Changing an antibody Fv against a Bacteroidota T9SS sorting domain protein

The target is a T9SS type A sorting domain-containing protein from Bacteroidota, possibly just one domain of it: MPDTEDALNAFLGNGLFLVNLPKYFFDEELQFNLVNVAGERIWQNESVGQPSMIFEMGQIPTGFYILTVSSGKLKRSTLVLSNQGY

The starting design is an antibody Fv with a heavy and a light chain: VH: QVQLVQSGAEVAKPGTSVKLSCKASGYDLTNGRVQWVKQRPGQGLEWIGTITRRSDRIGYAQKFQGKATLTADKSSKTVYMHLSSLASEDSAVYYCARLVNEGGKITLYWGQGTSVTVSS VL: DIVMTQSHLSMSTSLGDPVSITCKASQDVDNSLAWYQQKPGQSPRRLIYSYDGLYIGVPDRFTGSGAGTDFTFTISSVQAEDLAVYYCQQSYSKPRTFGGGTKLEIK

Co-folded model of the target and the binder:
């Protein structure tokens, strides 16, 4: 069984960006990049990793995005669905 | 507001040791990620190492292995750097710094620096 | 260790003029490059993360560009308060290393 506790997960809705980090990102200085399907960066941040993080973000169009989180050489990416609706 | 306050200037003889402290008003520095940086007069910045919660995530630059030891005291909410076997090249200003997440904002806070002078 | 080289020890410029400071890495550091400012008698201040991201409170006249091994920090219109030494730093590989610094002097 996959261990979802060690997976990068993210949810985007109602102006909030929720990111759940795998353990190896805890307490690390992290770079966050969110790109659209055309590869254009729409959001970037730097933060110290916590198990669950919330970022305030304005509404972005409904669709798929790619979040990449990095700590130096270590990178993980995940698909993020933006739900503009309810 | 987060302010990092470092211990006062040190004058020490070669071969001795000193223990520098770093503390944040209003925050428990031992619950975060604290890094230390050295700056010799007329020279640039050197990264020494990082300590996170407890000592199970301490990392040092290889140059400072055995020279610097980072510890944290939860009861006083203080982070320390111990410098051993002091030599003239250890004379420098030492800074501590923490990256702080505040309401979706990122802020880097530095201490004021501690001057260490090693004289014979 | 990854060596970060800033080829100019100092640069002199006039108020209102643009200035660019360069930084070369001895190997590819991807986009894990930061820029720091240190004003006389003060602690360093991190201005730019991930080669081109601005920290909160940093004026937008400061920009970063580059990739891989070659990075540039630019001030589009130099102000009097920009008198400082500027350092690059890589965080791609341990240990993190700084460039030697570039002192900006204002005529």
């Amino acid at each position: 069984m996959p261990d979802t506790e060690d997976a990068l997960n993210a949810f985007l809705g109602n102006g909030l960006f929720l990111v759940n980090l795998p353990k190896y990102f805890f307490d690390e200085e992290l770079q966050f990049n969110l790109v659209n399907v055309a590869g254009e960066r729409i959001w970037q941040n730097e933060s110290v990793g916590q198990p669950s993080m919330i970022f305030e973000m304005g509404q972005i169009p409904t669709g798929f995005y790619i979040l990449t989180v990095s700590s130096g050489k270590l990178k993980r990416s995940t698909l993020v669905l933006s739900n503009q609706g309810y | 507001q987060v302010q990092l306050v470092q211990s006062g200037a040190e004058v020490a003889k070669p071969g001795t040791s000193v223990k520098l402290s770093c503390k944040a008003s209003g925050y428990d520095l031992t619950n975060g990620r604290v890094q230390w940086v050295k700056q010799r007069p007329g020279q640039g910045l050197e990264w020494i190492g990082t300590i996170t919660r407890r000592s199970d995530r301490i990392g040092y630059a290889q140059k400072f292995q055995g020279k610097a030891t980072l510890t944290a005291d939860k009861s006083s909410k203080t982070v320390y750097m111990h410098l051993s076997s002091l030599a003239s090249e250890d004379s420098a200003v030492y800074y501590c710094a923490r990256l702080v997440n505040e309401g979706g904002k990122i802020t880097l806070y530095w201490g004021q620096g501690t001057s260490v002078t090693v004289s014979s | 260790d990854i060596v970060m080289t800033q080829s100019h020890l100092s640069m002199s410029t006039s108020l209102g003029d643009p200035v660019s400071i360069t930084c070369k890495a001895s190997q590819d550091v991807d986009n894990s490059l930061a820029w720091y400012q240190q004003k006389p008698g003060q602690s360093p201040r991190r201005l730019i993360y991930s080669y081109d991201g601005l920290y909160i409170g940093v004026p937008d006249r400061f920009t970063g560009s580059g990739a891989g091994t070659d990075f540039t920090f630019t001030i589009s219109s130099v102000q009097a308060e920009d008198l400082a030494v500027y350092y690059c730093q890589q965080s791609y590989s341990k240990p993190r290393t700084f460039g030697g610094g570039t002192k900006l002097e204002i005529k």

The site is mostly strand, with an acidic centre formed by target D27, E28, E29 and E46. Target Q44 to V48 offer backbone and side chains to pack against, while R41, K73 and K75 add positive charge. Residues are numbered sequentially along each chain, without an antibody numbering scheme, and binder residues are labelled heavy or light. All structures and outcomes here are computed predictions, and none has been tested at the bench.

At the start, heavy R33 and R57 form salt bridges with target E28, light R96 with E29, and light R46 with E29 and E46. Heavy L99, N101 and I106 and light Y49 lie along the Q44 to V48 stretch. Light D52 pairs with target R41 and light D30 with K75. Each variant is compared with the working design, the best so far, which is initially this one.

Heavy R53N, in CDR-H2, leaves predicted affinity about where it was. The arginine only grazes target D27, and the asparagine does the same. Although the charge is near an acid, it forms no salt bridge, so there is probably little to lose. The change is not kept.

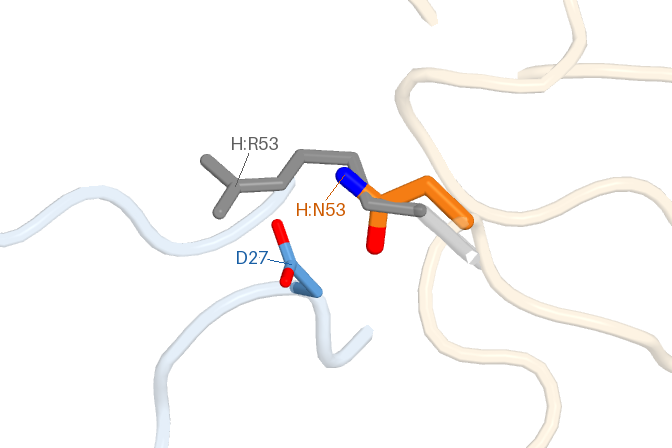
Heavy R53N beside target D27, with the old side chain in gray, the new one in orange and target residues in blue. In every panel, a dashed line is a polar contact in that particular model; some don't hold up in repeat predictions, and the text doesn't count them.

With heavy R53K, predicted affinity again holds level. Lysine retains the charge but has no consistent contact with the target. Together with the asparagine, this suggests that the side chain here contributes little, and the arginine stays.

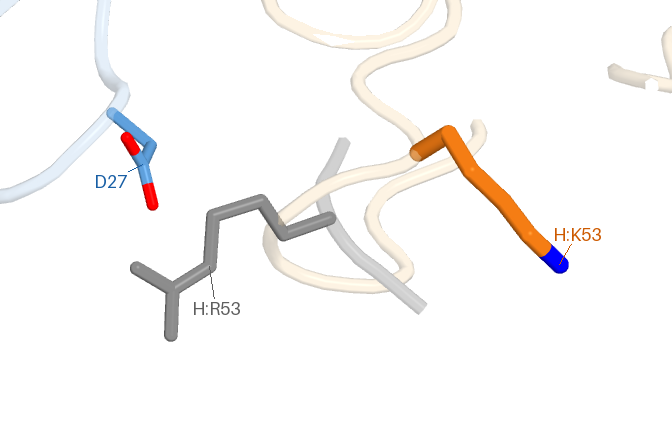
Heavy R53K, shown with target D27.

Light S93T, in CDR-L3, makes no real difference to predicted affinity. The serine brushes target K73, whereas threonine, with its extra methyl group, packs against it. That small addition on a flexible lysine apparently counts for little, and it is not adopted.

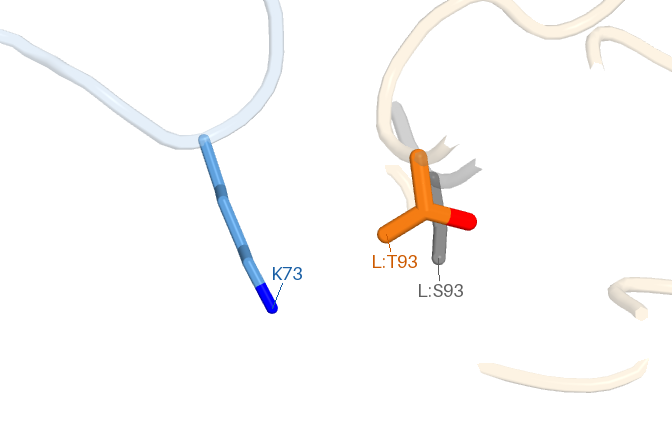
Light S93T next to target K73.

Predicted affinity is also much the same for heavy I106Q, in CDR-H3. Isoleucine packs against target N45, E46 and S47. Glutamine keeps the packing on E46 and S47 and hydrogen bonds to the E46 backbone, which may make up for losing N45. The working design retains isoleucine.

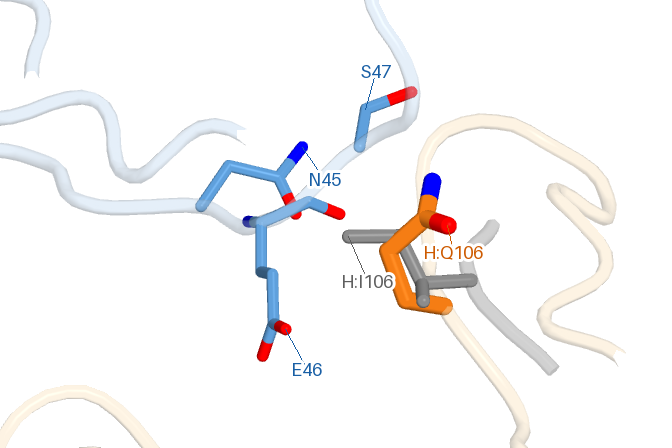
Heavy I106Q along target N45, E46 and S47.

Light S91L, in CDR-L3, increases predicted affinity. Both serine and leucine make only glancing contact with target G72. Elsewhere, heavy L99 gains packing on E46, while hydrogen bonds to the target backbone are lost from heavy R33 to D27, heavy N101 to V48 and light Y49 to Q44. These contacts do not readily explain the gain, though leucine might help support the neighbouring loops. The variant becomes the working design.

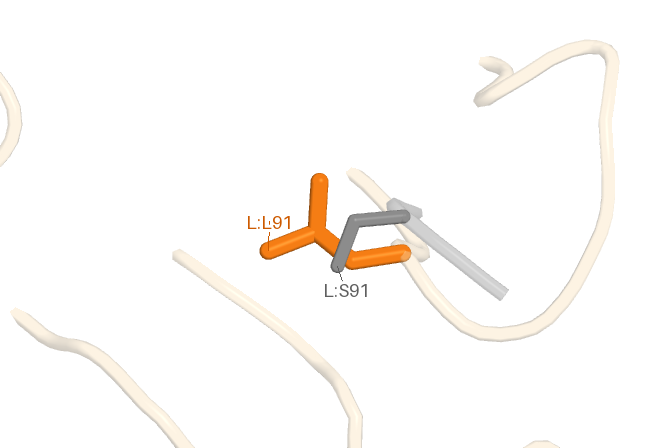
Light S91L, with no target residue near enough to be drawn.

Heavy R33L, in CDR-H1, leaves predicted affinity essentially unchanged. The salt bridge to target E28 goes, the leucine packs on E29 instead, and light Y49 picks up packing on Q44. The new packing may offset the lost charge pair in this design. The change is set aside.

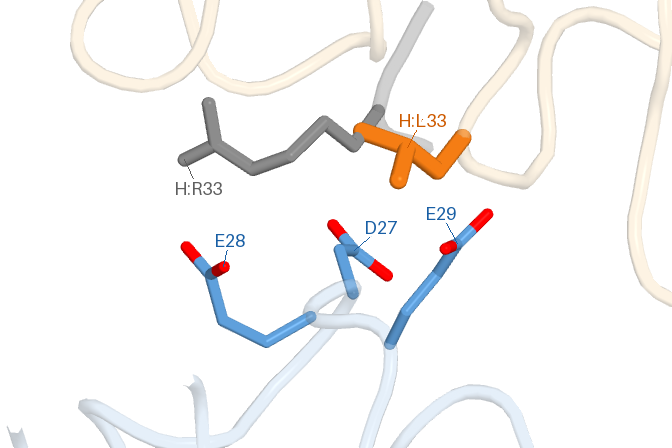
Heavy R33L with target D27, E28 and E29.

Predicted affinity decreases with heavy V100W, in CDR-H3. Valine just reaches target V48, and tryptophan finds no lasting contact, although light Y49 again gains packing on Q44. So little direct contact is lost that the cause is unclear. The large ring may disturb the loop between heavy L99 and N101, and valine is retained.

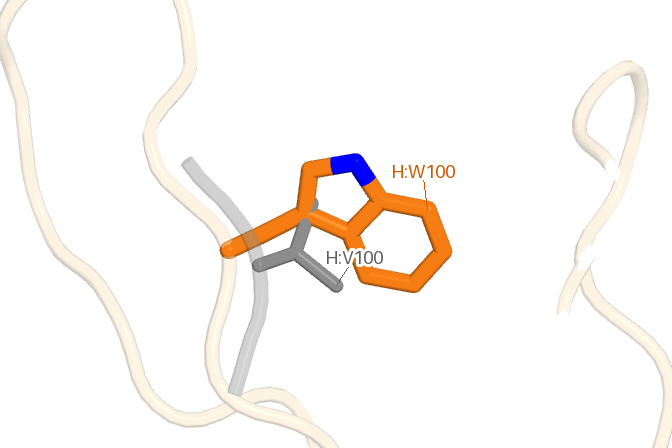
Heavy V100W, with no target residue close enough to show.

Heavy G32L, in CDR-H1, decreases predicted affinity. Glycine lies lightly against target D27, and leucine loses that contact. Heavy R33 regains its hydrogen bond to the D27 backbone and packs on V48, and heavy I106 packs on N45, but these additions do not rescue the variant. The loop may need glycine's small size or backbone freedom, and the change is dropped.

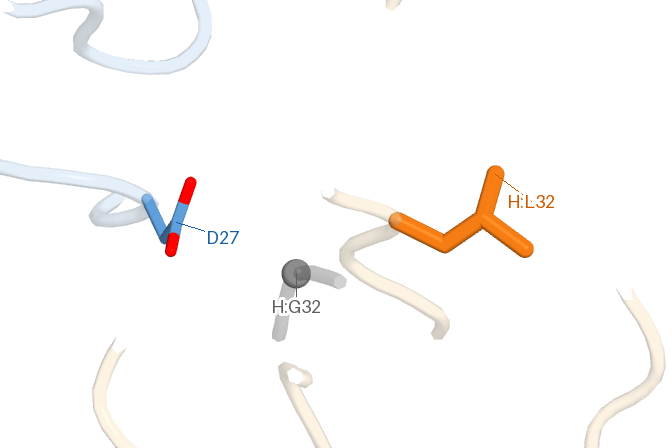
Heavy G32L near target D27.

For light Y92R, in CDR-L3, predicted affinity decreases sharply. The tyrosine packs on target K73, and their backbones share a hydrogen bond. With arginine, the complex cannot be modelled with confidence, so there are no new contacts to interpret. Replacing an aromatic ring with a positive charge near target K73 and K75 plausibly costs packing and adds repulsion. Tyrosine stays.

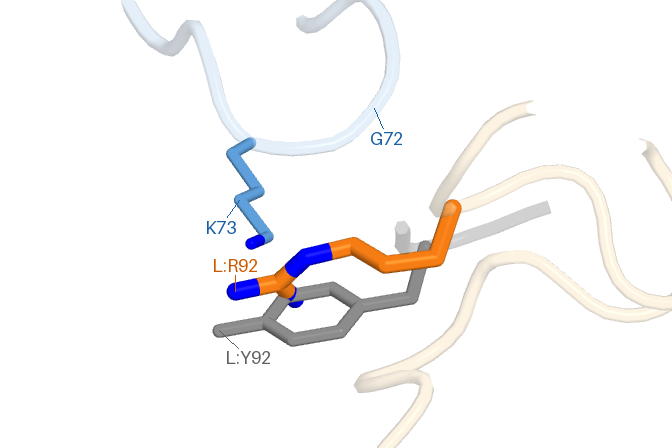
Light Y92R with target G72 and K73.

Heavy G104T, in CDR-H3, brings an increase in predicted affinity. Neither residue holds a contact with the target. Nearby, however, heavy N101 recovers its hydrogen bond to the V48 backbone and packs on that residue, and light Y49 packs on Q44. Threonine allows fewer backbone conformations than glycine, so it may steady the loop in a useful shape. It joins light S91L in the working design.

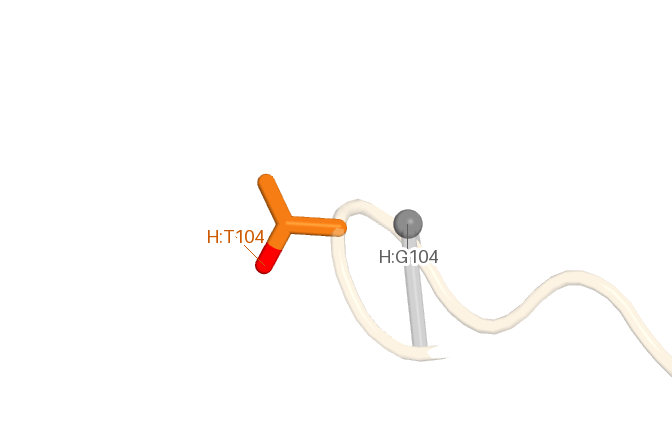
Heavy G104T, with no target residue within drawing range.

Predicted affinity increases with heavy T52A, in CDR-H2. In the working design the threonine only skims target D27, and alanine has no regular contact at all. No new interaction is evident to account for the result, although a smaller side chain could give D27 more room among the heavy loops. This change is carried forward too.

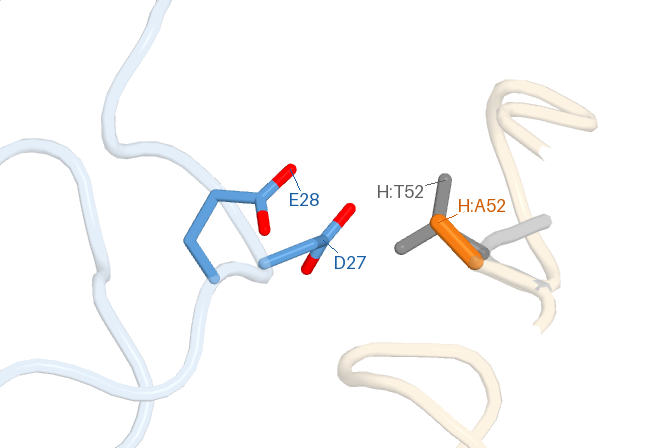
Heavy T52A beside target D27 and E28.

Heavy G32S causes a large decrease in predicted affinity. By now the glycine's backbone hydrogen bonds to target D27, and serine loses this bond without making another steady contact. Heavy R54 gains packing on D27 and light R46 a salt bridge to E29, but neither compensates. With leucine also unfavorable, the position seems intolerant of even a small side chain, so glycine remains.

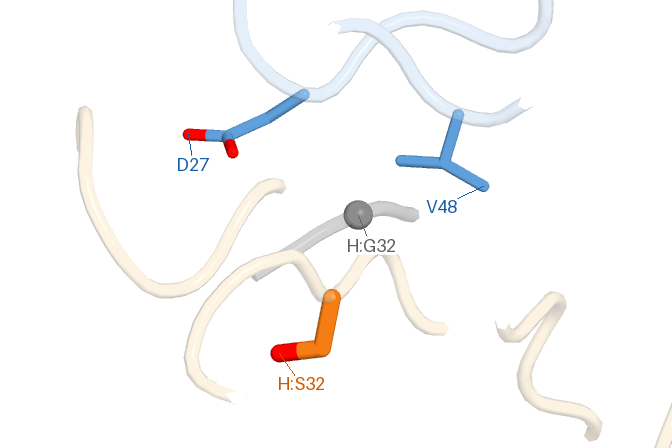
Heavy G32S with target D27 and V48.

With heavy R33I, predicted affinity decreases steeply. Isoleucine gives up the salt bridge to target E28, and instead packs on D27 and makes a backbone-to-backbone hydrogen bond with it. Heavy R57 gains packing on Y24 and light R46 pairs with E29, but heavy G32 loses its bond to D27 and heavy N101 its packing on V48. Since leucine was tolerated, lost charge alone is an unlikely explanation. Branching close to the backbone may distort the loop, though the working design has also changed since that earlier variant. Arginine is kept.

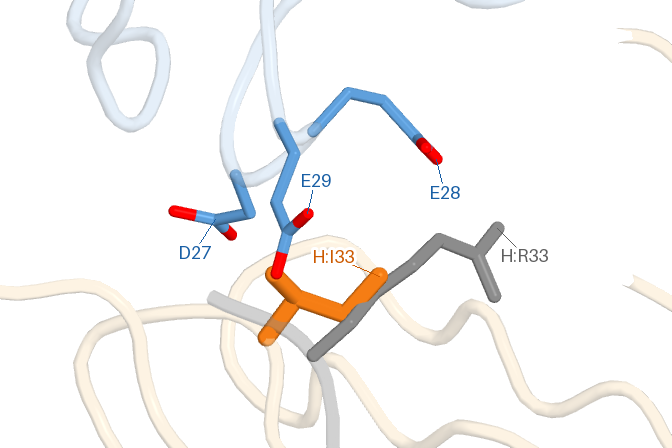
Heavy R33I with target D27, E28 and E29.

Light Y49K, in the framework just before CDR-L2, decreases predicted affinity. Tyrosine lies across target Q44, N45 and E46 and hydrogen bonds to the Q44 backbone. Lysine instead packs on E29 and forms salt bridges with E29 and E46, and the binder shifts on the target. Heavy D56 now pairs with K23, light R46 pairs with E29 and heavy I106 packs on V48. Against that, the hydrogen bonds from heavy G32 to D27 and heavy Q35 to E29 disappear, along with heavy L99's packing on E46. The ring appears to seat the binder in a way that extra charge pairs cannot, and the change is discarded.

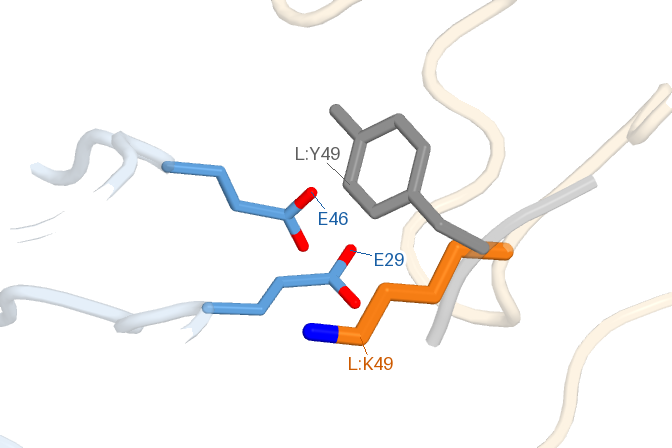
Light Y49K with target E29 and E46, the old binder laid onto the new pose.

Predicted affinity decreases greatly for light D52Q, in CDR-L2. Aspartate forms a salt bridge with target R41 and a hydrogen bond with Q44, and the longer, neutral glutamine keeps neither. The binder moves, losing the contacts of light R46 and heavy L99 with E46 and of heavy Q35 with E29. In exchange, heavy R33 packs on D27, and heavy I106 and light R46 engage E29. The aspartate probably anchors this end of the interface, and it stays.

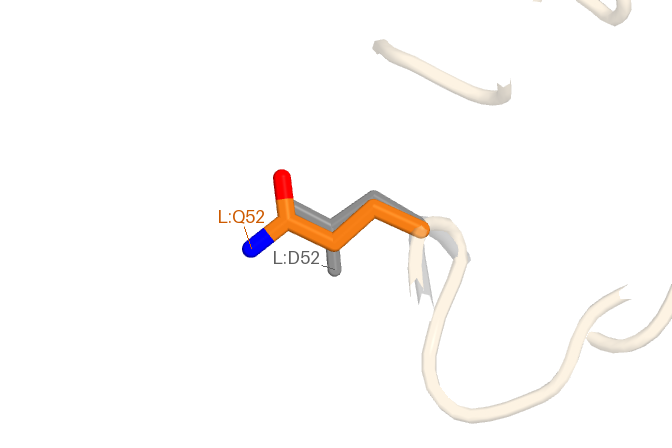
Light D52Q, with the old binder laid onto the new pose and no target residue near enough to draw.

Heavy L99Y, in CDR-H3, gives a decrease in predicted affinity. Leucine packs against target E29, E46 and V48, bridging separate stretches of the site, while tyrosine retains only E29. Heavy T104 gains packing on F55, but light Y55 loses its hydrogen bond to E46. The longer, flat side chain seems to fit this space poorly and is not adopted.

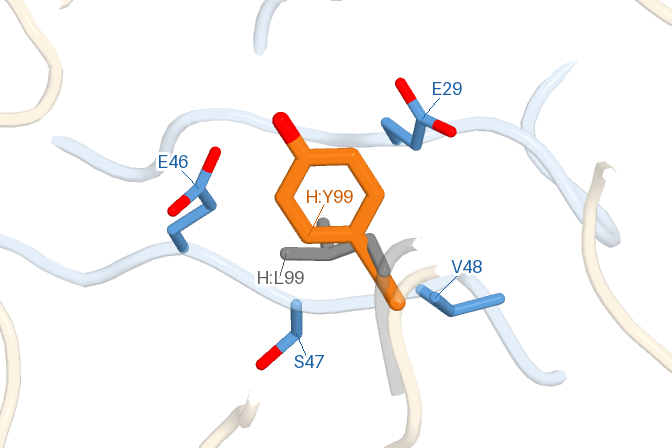
Heavy L99Y among target E29, E46, S47 and V48.

With heavy L99A, the decrease in predicted affinity is large. Alanine also packs only on target E29, and this time the binder shifts. Light R46 trades its salt bridge with E46 for one with E29, and the hydrogen bonds from heavy Q35 to E29 and light Y49 to the Q44 backbone are lost. Since both a larger and a smaller residue do worse, leucine's size and shape probably matter, and it is retained.

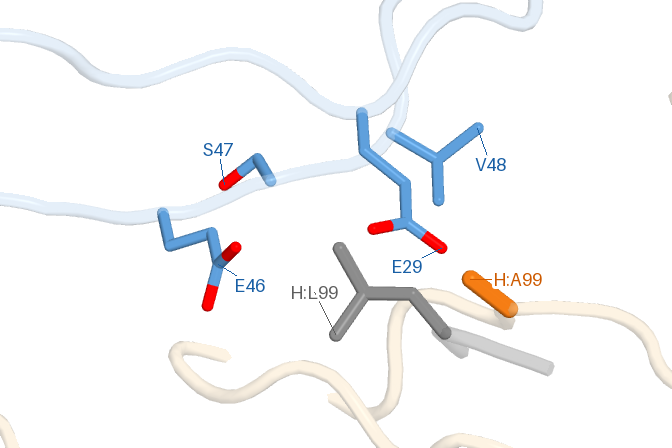
Heavy L99A among target E29, E46, S47 and V48.

Light S93D leaves predicted affinity roughly level. Where serine hardly reaches target K73, aspartate packs on it and forms a salt bridge. As with threonine, closer contact brings no clear benefit, perhaps because ordering a flexible lysine and displacing water cost as much as the pairing returns. The working design keeps serine.

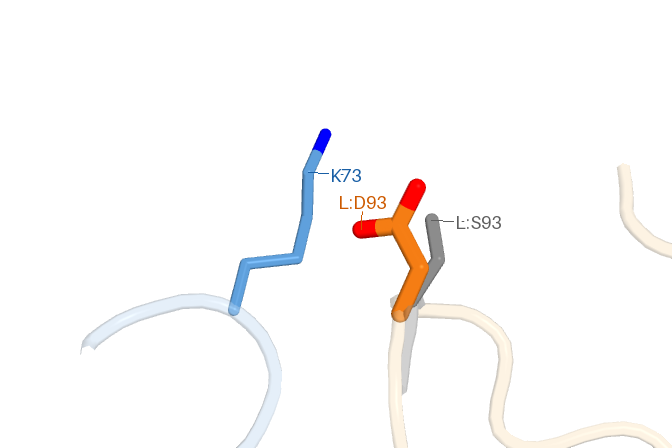
Light S93D next to target K73.

The best design overall carries light S91L, heavy G104T and heavy T52A. Its predicted affinity is much higher than at the start, and its interface is modelled with confidence.

Its sequence is: VH: QVQLVQSGAEVAKPGTSVKLSCKASGYDLTNGRVQWVKQRPGQGLEWIGTIARRSDRIGYAQKFQGKATLTADKSSKTVYMHLSSLASEDSAVYYCARLVNEGTKITLYWGQGTSVTVSS VL: DIVMTQSHLSMSTSLGDPVSITCKASQDVDNSLAWYQQKPGQSPRRLIYSYDGLYIGVPDRFTGSGAGTDFTFTISSVQAEDLAVYYCQQLYSKPRTFGGGTKLEIK

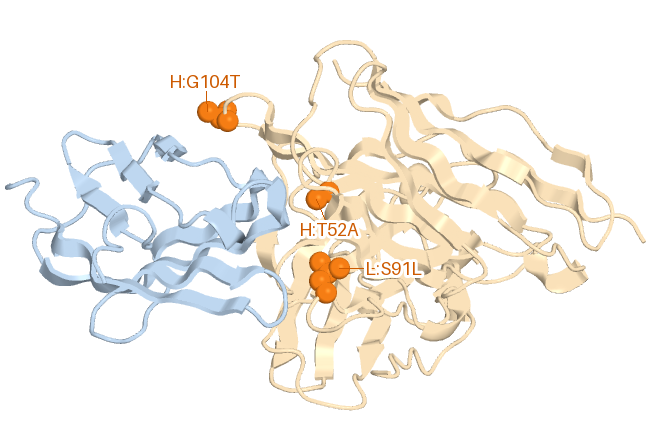
The whole final complex, with the target in pale blue, the binder in pale orange and the side chains that differ from the start as orange spheres.

For this target, the predictions favor a medium-sized aliphatic residue, leucine at heavy 99, between target E29, E46 and V48. They favor tyrosine at light 49 across Q44 to E46, tyrosine at light 92 against G72 and K73, and a short acid at light 52 facing R41. Glycine at heavy 32 lets the backbone meet D27. In the final model, heavy R33, R54 and R57 and light R46 and R96 pair with the target's acids, light D30 pairs with K75, and heavy Q35, heavy N101 and light Y55 supply hydrogen bonds. Of these, only heavy R33 is varied, and its results argue against isoleucine there.

The predicted gains come from residues with little or no direct target contact: leucine at light 91, threonine at heavy 104 and alanine at heavy 52. Heavy 53, heavy 106 and light 93 tolerate the alternatives tried. The predictions disfavor a side chain at heavy 32, tryptophan at heavy 100, a much larger or smaller residue at heavy 99, loss of the acid at light 52, and a positive charge in place of the tyrosine at light 49 or 92. Even on this acidic site, they favor preserving the fit over adding salt bridges.